# An antibody Fv against a Streptococcus suis acyltransferase

The target was an acyltransferase from Streptococcus suis, possibly a single domain of the full protein. The site was a patch of short strands and connecting loops, with many charged and polar side chains exposed. All structures here were computed, and every effect on binding came from a calculated assessment of the interface, not from an experiment.

Target sequence: MGKNEFSENVRINDKVFLHAVNGIAIGKNSTLSYGATLITESYDVTNRENYMKRLHKGARIEIGDNVWIGANVIILPGVNIADGVIVGAGSVVTKCLTKKNSLYAGNPAKFIKEYQE

Starting antibody: VH: EVQLQESGPSLVKPSQTLSLTCSVTGDSVTSYARSWIRKFPGNKLEYMGYIGGNGDTYYHPSLKSRISITRDTSKNQYYLQLNSVTTEDTATYYCARFRLEYWGQGTSVTVSS VL: DIVLTQSPATLSVTPGDSVSLSCRASQSIGNMLHWYQQKSHESPRLLIKYATDLLSGIPSRFSGSGSGTDFTLSINSVETEDFGMYFCQQSFLLPDTFGGGTKLEIK

The two are predicted to dock like this:
Amino acid sequence: MGKNEFSENVRINDKVFLHAVNGIAIGKNSTLSYGATLITESYDVTNRENYMKRLHKGARIEIGDNVWIGANVIILPGVNIADGVIVGAGSVVTKCLTKKNSLYAGNPAKFIKEYQE
Amino acid sequence: EVQLQESGPSLVKPSQTLSLTCSVTGDSVTSYARSWIRKFPGNKLEYMGYIGGNGDTYYHPSLKSRISITRDTSKNQYYLQLNSVTTEDTATYYCARFRLEYWGQGTSVTVSS
Amino acid sequence: DIVLTQSPATLSVTPGDSVSLSCRASQSIGNMLHWYQQKSHESPRLLIKYATDLLSGIPSRFSGSGSGTDFTLSINSVETEDFGMYFCQQSFLLPDTFGGGTKLEIK
């Protein structure tokens, strides 16, 4: 049961896991490759009291237009990904990826380069 | 050019159903998620819900028992139904596109006997 | 629901003044704060998305800053067409919510 706000021509490949309890928005022509995992809620690990009570903390994930999410990428709650971004396979996205038309990769995912034109 | 235009009655009696239409031109109603927002007297804006390009819907929790958002792709339109209205539903109603980048002109609806 | 508190409620200025409008969230919302302008008899117009990203076609005198709970819309050298209402909106948690607005008016 998810709150999926998807635009046209969004491609979702096999084994993609969408935990859209707090909403996932995806812009036009974006692709989620095999095994990508988008999580909008997890246990709140801000402090021991919250974790020991198994309290949850969540936020929407917002993905722009023409984004390519590589295979087995993990995206955490509250992340926005700018238009035209490519996320390299196996990356863990813990913070917003705000530079349009750019490549990010790694765990945690970091800016690699901006594509020309 | 992308345009959204609201239409429907300007006066609805309490307990009746408010029905509004958003006509979309310049793109397909399914190309992006489509939203309804209303502005109450006194400038308070409320996000009412959306219908996604894939047909999934989301409704504001305070409205979920009374609201329905649907679409007709052959007419390139989407719709708001709000059941059992009261005077507190008096507002200007807007249709808007995904990320709220494009808004209709708005249509004023008064709920009064 | 996340409450957005805008201040001041009204800001009276002369064209050419520089101004800052405040939006405070009841909890951290990361960068998922967006700014709108609504002039009399018009629909809202999106100015800035994700706190700092100025939309194409919006004059460069508009800028946004902040993250977390405290956000600012700045207008450098207000022009006569800038008078009207300004709203902030968050998309961090459903349902989306709006601030109560700041009216920018001519002194």

Residues are numbered sequentially along each chain, not by an antibody convention. Those labelled heavy or light belong to the binder.

In the starting model, the heavy chain lay along target Lys3 to Glu8 and also reached target Ala25 to Lys28 and Asp65. The light chain covered target Arg60, Glu62, Gly78 and Asn80. Each round applied one or more replacements to the parent sequence, the best design up to that point, and was judged against it.

## Contacts across both chains

Round 1 combined heavy p.Thr30Leu/p.Arg99Tyr with light p.Phe92Ser and ranked far lower. In the parent sequence, heavy Thr30 had only grazed target Glu8, and heavy Arg99 had lightly brushed target Ile63, Gly64 and Asp83. Light Phe92 had rested on target Ala59 and shared a backbone hydrogen bond with Arg60. The variant could not be placed reliably on the target. Losing an aromatic ring, or a positive charge near an aspartate, might have mattered, but the three replacements could not be separated.

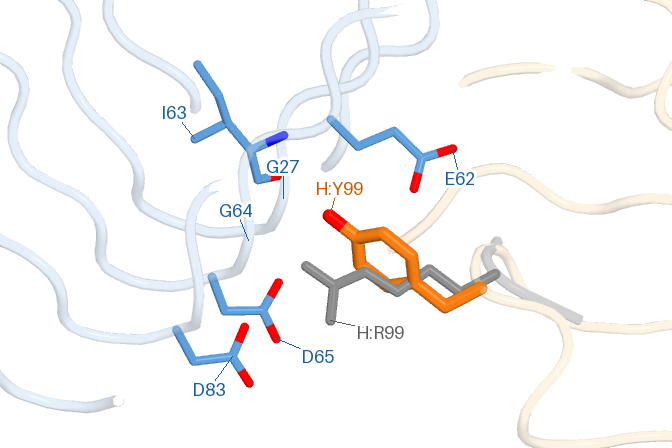
Heavy p.Arg99Tyr near target Ile63, Gly64 and Asp83, with the old side chain in gray, the new one in orange and target residues in blue. Here and below, any dashes link polar atoms that lie close in one sampled model; the text counts only contacts that most of the models share.

Round 2 joined heavy p.Tyr32Asp to light p.Met32Phe/p.Asp96Phe, for a large predicted loss. Heavy Tyr32 had lain against target Ser7 and Lys28 and hydrogen-bonded to Asp65. Light Met32 had covered target Glu62, Gly78 and Asn80, while light Asp96 had formed a salt bridge with target Arg60. No trustworthy binding pose emerged. Phenylalanine cannot make that salt bridge, although the loss could not be assigned to any one replacement.

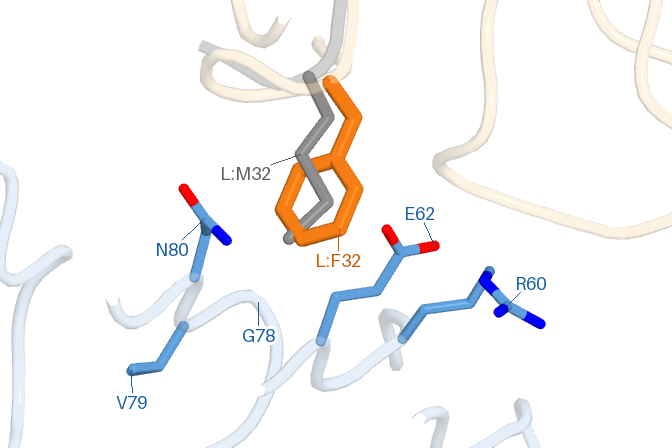
Light p.Met32Phe beside target Arg60, Glu62, Gly78 and Asn80.

In round 3, heavy p.Tyr32Glu came out behind in the prediction. The glutamate kept contact with target Ser7 and added a hydrogen bond to it, but gave up the tyrosine's contacts with target Lys28 and Asp65. Heavy Gly53 also lost its backbone hydrogen bond to target Phe6, and packing on target Asn4 and Gly27 disappeared. A new salt bridge from light Asp53 to target Lys100 evidently did not compensate.

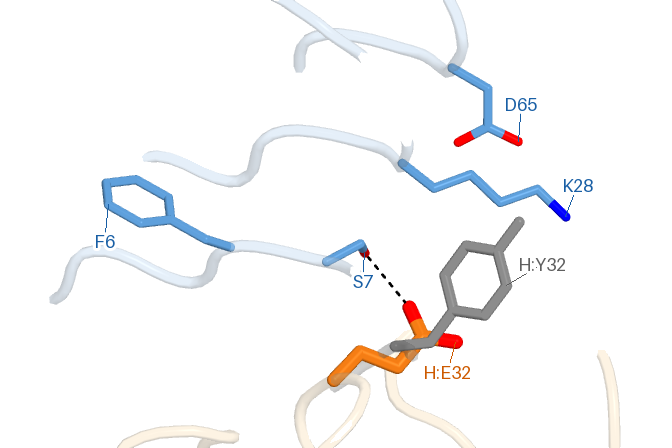
Heavy p.Tyr32Glu among target Phe6, Ser7, Lys28 and Asp65.

Round 4 tried light p.Met32Asn, which was much less likely to bind, by the model. No dependable pose was found. Methionine's long, flexible side chain had spread across target Glu62, Gly78 and Asn80, and the shorter, polar asparagine probably could not cover the same surface.

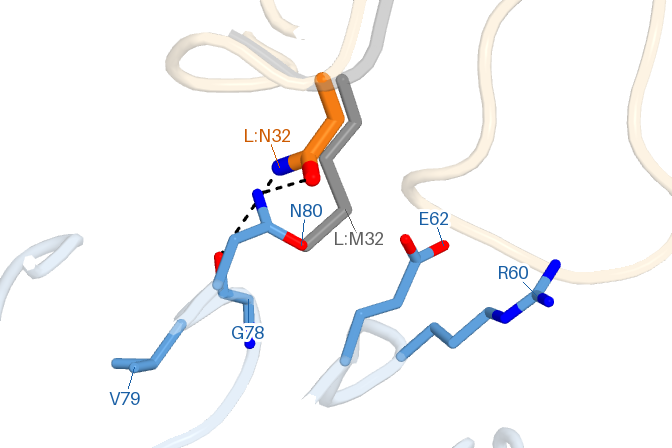
Light p.Met32Asn facing target Glu62, Gly78, Val79 and Asn80.

## The heavy loops at target Phe6 to Glu8

Round 5 tried heavy p.Gly53Ser, which ranked higher. Glycine, in CDR-H2, had offered only a backbone hydrogen bond to target Phe6. Serine kept that bond, packed against target Ser7 and added a hydrogen bond to the backbone of Glu8. Heavy Asn54 settled against target Phe6, while heavy Ser31 stopped packing on Glu8. A small hydroxyl side chain seemed well suited here, able to reach exposed backbone without pushing the loop away. This design became the parent sequence.

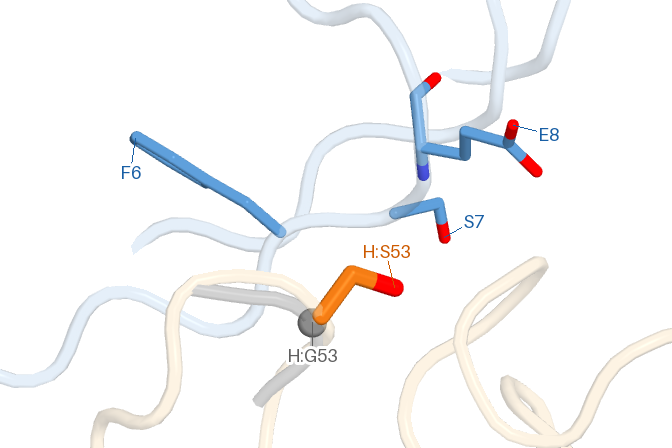
Heavy p.Gly53Ser alongside target Phe6, Ser7 and Glu8.

For heavy p.Ser31Arg, in round 6, the predicted effect was strongly negative. The arginine packed on target Glu8 and formed a salt bridge with it, but the serine's backbone hydrogen bond to Glu8 and its contact with target Lys28 were gone. Next door, heavy Tyr32 lost its hold on target Lys28 and Asp65. The charge pair apparently came at the cost of how CDR-H1 sat, and the return of the bridge between light Asp53 and target Lys100 did not offset this.

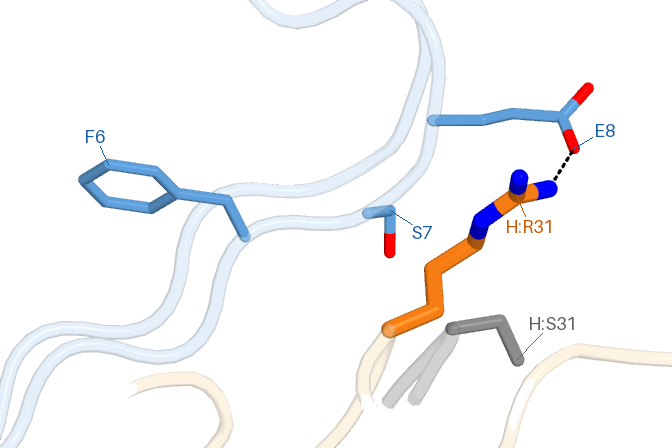
Heavy p.Ser31Arg near target Phe6, Ser7 and Glu8, with the old binder laid onto the new pose.

Round 7 made heavy p.Tyr32Asp alone and gave a predicted loss. The aspartate hydrogen-bonded to target Ser7 but no longer reached Lys28 or Asp65. Heavy Ser53 stopped packing on target Ser7 and traded its backbone-to-backbone bond with Phe6 for one from its side chain. Heavy Arg99 gained a hydrogen bond to the backbone of target Ile63. As with glutamate, an acid introduced on its own seemed unable to make up for the tyrosine's broad contact.

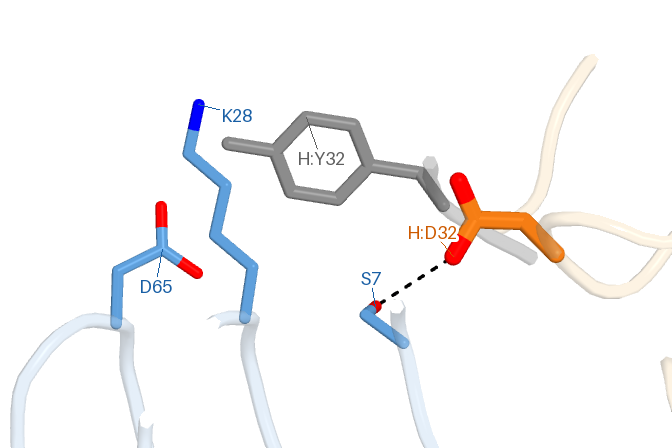
Heavy p.Tyr32Asp with target Ser7, Lys28 and Asp65.

## The first CDR of each chain

In round 8, light p.Met32Tyr ranked lower. The tyrosine packed on target Glu62, Gly78 and Asn80, as methionine had, and made hydrogen bonds to the backbone of target Arg60, Gly78, Val79 and Asn80. Only the packing on Val79 was lost, so the contacts did not readily explain the result. Together with the asparagine result, it suggested that this spot suited a flexible, nonpolar side chain better than added polar groups.

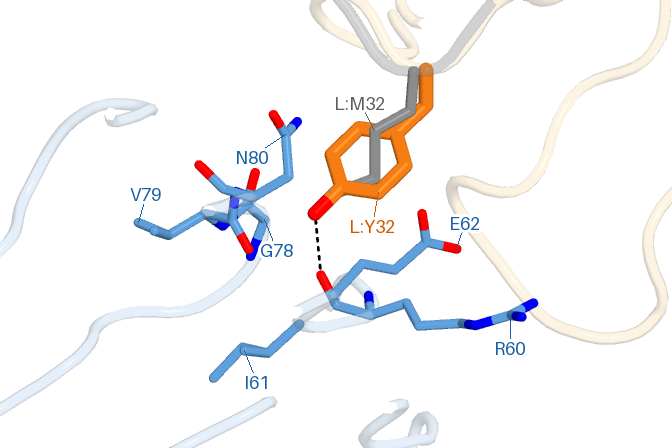
Light p.Met32Tyr against target Arg60, Glu62, Gly78, Val79 and Asn80.

Round 9 combined heavy p.Ser31Arg/p.Tyr32Asp/p.Asn54Asp and came out behind in the prediction. This time heavy Arg31 formed the salt bridge to target Glu8 while keeping the backbone hydrogen bond. Heavy Asp32 packed only on target Ser7, and heavy Asp54 left target Phe6 for a glancing contact with Asn4. Heavy Ser53 lost its backbone pairing with target Phe6 and its packing on Ser7. Gains elsewhere, including a salt bridge from light Lys49 to target Asp83, were seemingly not enough.

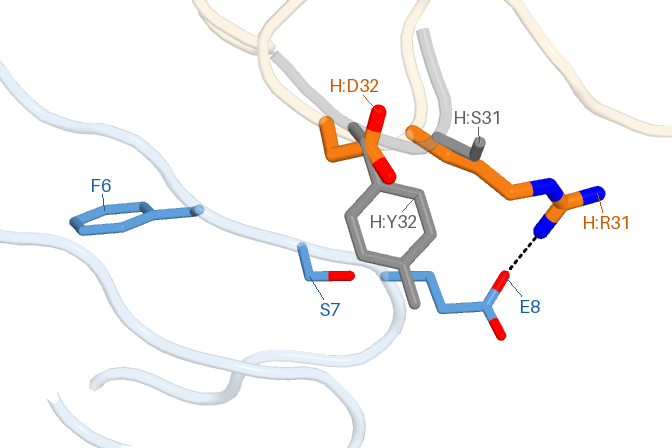
Heavy p.Ser31Arg/p.Tyr32Asp near target Phe6, Ser7 and Glu8, with the old binder laid onto the new pose.

Heavy p.Arg34Trp, in round 10, brought a large predicted loss. Neither side chain touched the target consistently. Even so, heavy Tyr32 lost packing on target Asp65, heavy Tyr50 left target Asn4, and heavy Ser53 lost its backbone pairing with target Phe6. The effect was probably indirect, with the bulky ring disturbing the support beneath the heavy loops.

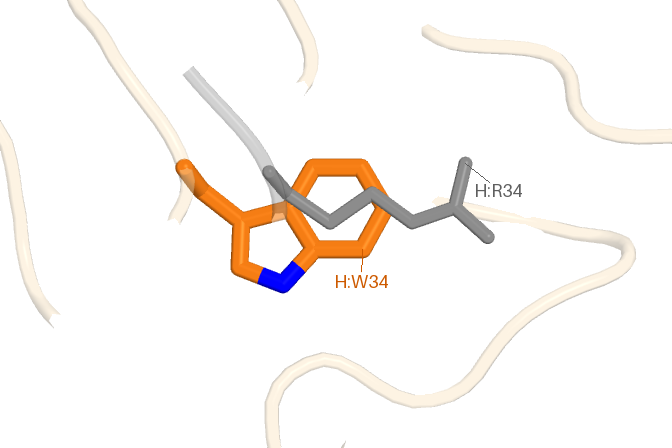
Heavy p.Arg34Trp, with no target residue close enough to be drawn.

Round 11 made heavy p.Ala33Ser, and the prediction was essentially unchanged. The serine preserved alanine's packing on target Glu5 and added a hydrogen bond to it. A hydroxyl is a natural partner for a carboxylate, but the bond may only have repaid the cost of displacing water. The parent sequence stayed as it was.

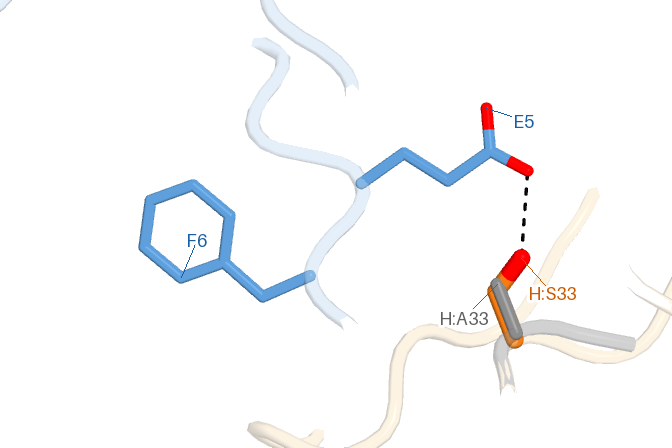
Heavy p.Ala33Ser next to target Glu5 and Phe6.

With light p.Gly30Val in round 12, the predicted effect was negative. Glycine had made no lasting contact, and valine only skimmed target Gly78 and Cys96. Those contacts did not account for the loss. One possibility was that CDR-L1 needed a backbone shape that glycine adopts easily and a branched residue resists.

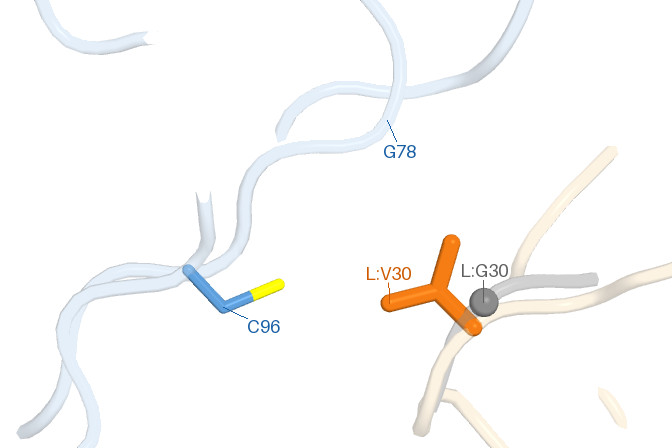
Light p.Gly30Val near target Gly78 and Cys96.

Round 13 combined heavy p.Ser31Arg/p.Tyr32Asp/p.Ala33Ser and came out ahead in the prediction. Heavy Arg31 held target Glu8 through packing, a salt bridge and the backbone hydrogen bond. Heavy Asp32 rested on target Ser7, and heavy Ser33 hydrogen-bonded to target Glu5. Heavy Phe98 gained packing on target Ser7, heavy Arg99 bonded to the backbone of target Ile63, and light Asn31 packed on target Asn80. These gains apparently outweighed the tyrosine's lost contacts and a looser fit of CDR-H2 against target Asn4, Phe6 and Ser7.

Taken singly, two of these replacements had ranked lower and the third had been neutral, so the benefit belonged to the combination. Removing the tyrosine may have let the loop accommodate the arginine. Round 9 had carried the same arginine and aspartate, but it differed at both heavy 33 and heavy 54, so neither position alone could be credited. The round 13 design became the parent sequence.

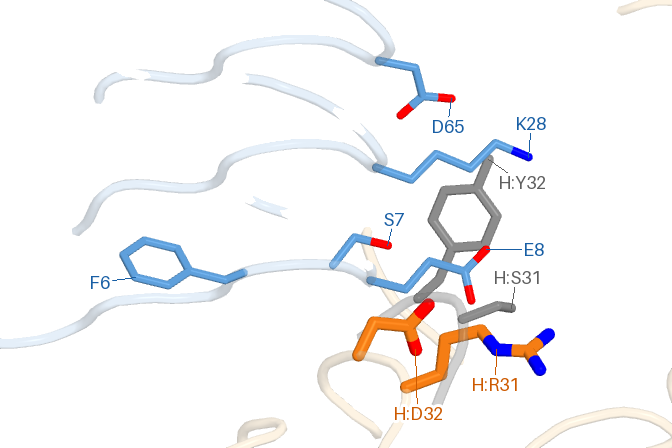
Heavy p.Ser31Arg/p.Tyr32Asp with target Phe6, Ser7, Glu8, Lys28 and Asp65.

## CDR-L3 and the heavy-chain contacts

Round 14 paired heavy p.Arg31Tyr/p.Tyr50His with light p.Ser91Glu and was far less likely to bind, by the model. The complex could not be modelled with confidence. Tyrosine could not supply heavy Arg31's salt bridge to target Glu8, and histidine offered a smaller ring where heavy Tyr50 had packed on target Glu5. Light Ser91 had hydrogen-bonded to target Glu62, so a glutamate there risked charge repulsion. Any of the three could have contributed.

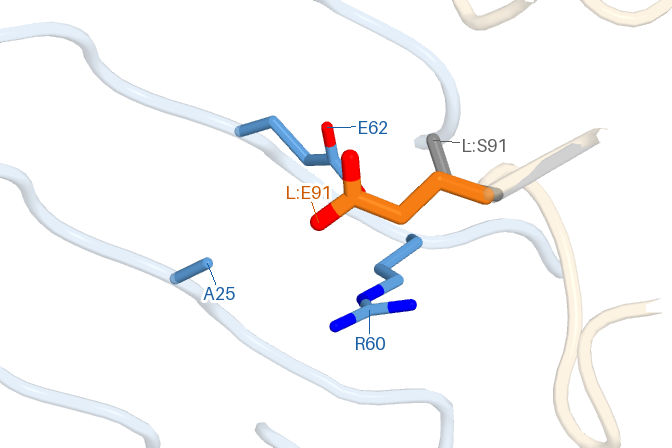
Light p.Ser91Glu near target Ala25, Arg60 and Glu62, with the variant laid onto the earlier design's pose.

In round 15, light p.Phe92Tyr ranked about level with the parent sequence. Both rings packed on target Ala59 and Gly78, and the backbone hydrogen bond to target Arg60 persisted. The added hydroxyl found no partner on the target, and the replacement was not carried forward.

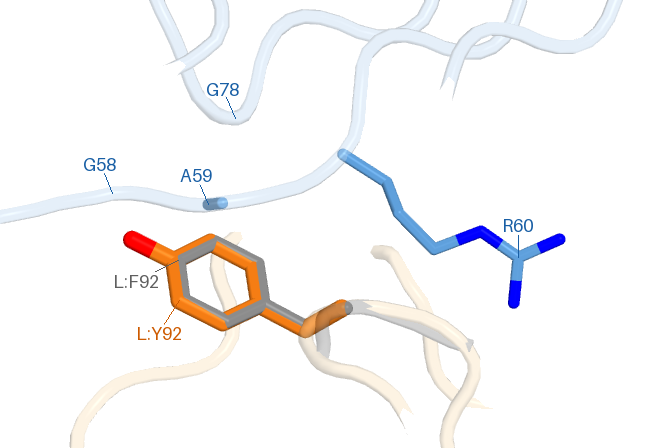
Light p.Phe92Tyr beside target Gly58, Ala59, Arg60 and Gly78.

## The interface as a whole

The best design came from round 13 and carried heavy p.Ser31Arg/p.Tyr32Asp/p.Ala33Ser/p.Gly53Ser with the original light chain. It ranked far higher than the starting antibody, and its interface was predicted with confidence.

Final antibody: VH: EVQLQESGPSLVKPSQTLSLTCSVTGDSVTRDSRSWIRKFPGNKLEYMGYIGSNGDTYYHPSLKSRISITRDTSKNQYYLQLNSVTTEDTATYYCARFRLEYWGQGTSVTVSS VL: DIVLTQSPATLSVTPGDSVSLSCRASQSIGNMLHWYQQKSHESPRLLIKYATDLLSGIPSRFSGSGSGTDFTLSINSVETEDFGMYFCQQSFLLPDTFGGGTKLEIK

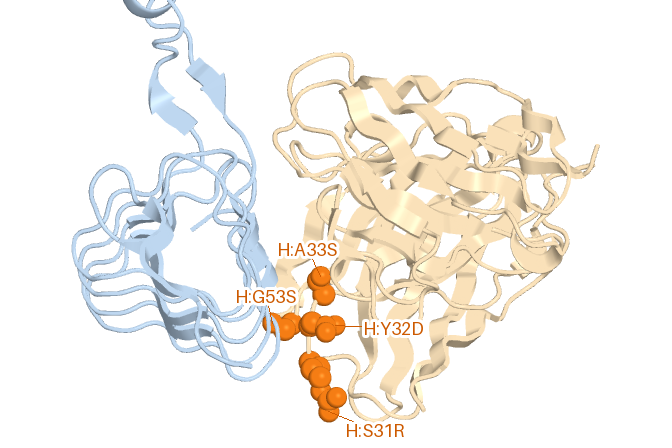
The whole final complex, with the target in pale blue, the binder in pale orange and the side chains that differ from the start as orange spheres.

Along target Glu5 to Glu8, the predictions favored a small hydroxyl side chain at heavy 53, able to bond to exposed backbone, and arginine, aspartate and serine as a set at heavy 31 to 33. The arginine paired with target Glu8 and the serine with Glu5. Heavy Tyr50 and Phe98 supplied aromatic packing on target Glu5, though neither was varied alone.

On the light chain, the predictions favored flexible, nonpolar methionine at 32, over target Glu62 and Gly78 to Asn80, and accepted either phenylalanine or tyrosine at 92. The favored model also had light Tyr50 and Ser91 hydrogen-bonding to target Glu62. Salt bridges ran from light Asp96, Lys49 and Asp53 to target Arg60, Asp83 and Lys100, respectively, but their individual worth was not isolated.

The predictions argued against arginine at heavy 31 or an acid at heavy 32 as lone replacements, and against asparagine or tyrosine at light 32. They also favored leaving heavy Arg34 and light Gly30 in place, although neither made steady contact with the target. An extra hydrogen bond or salt bridge did not by itself bring a predicted gain, so each replacement had to be judged together with what happened to its neighbors.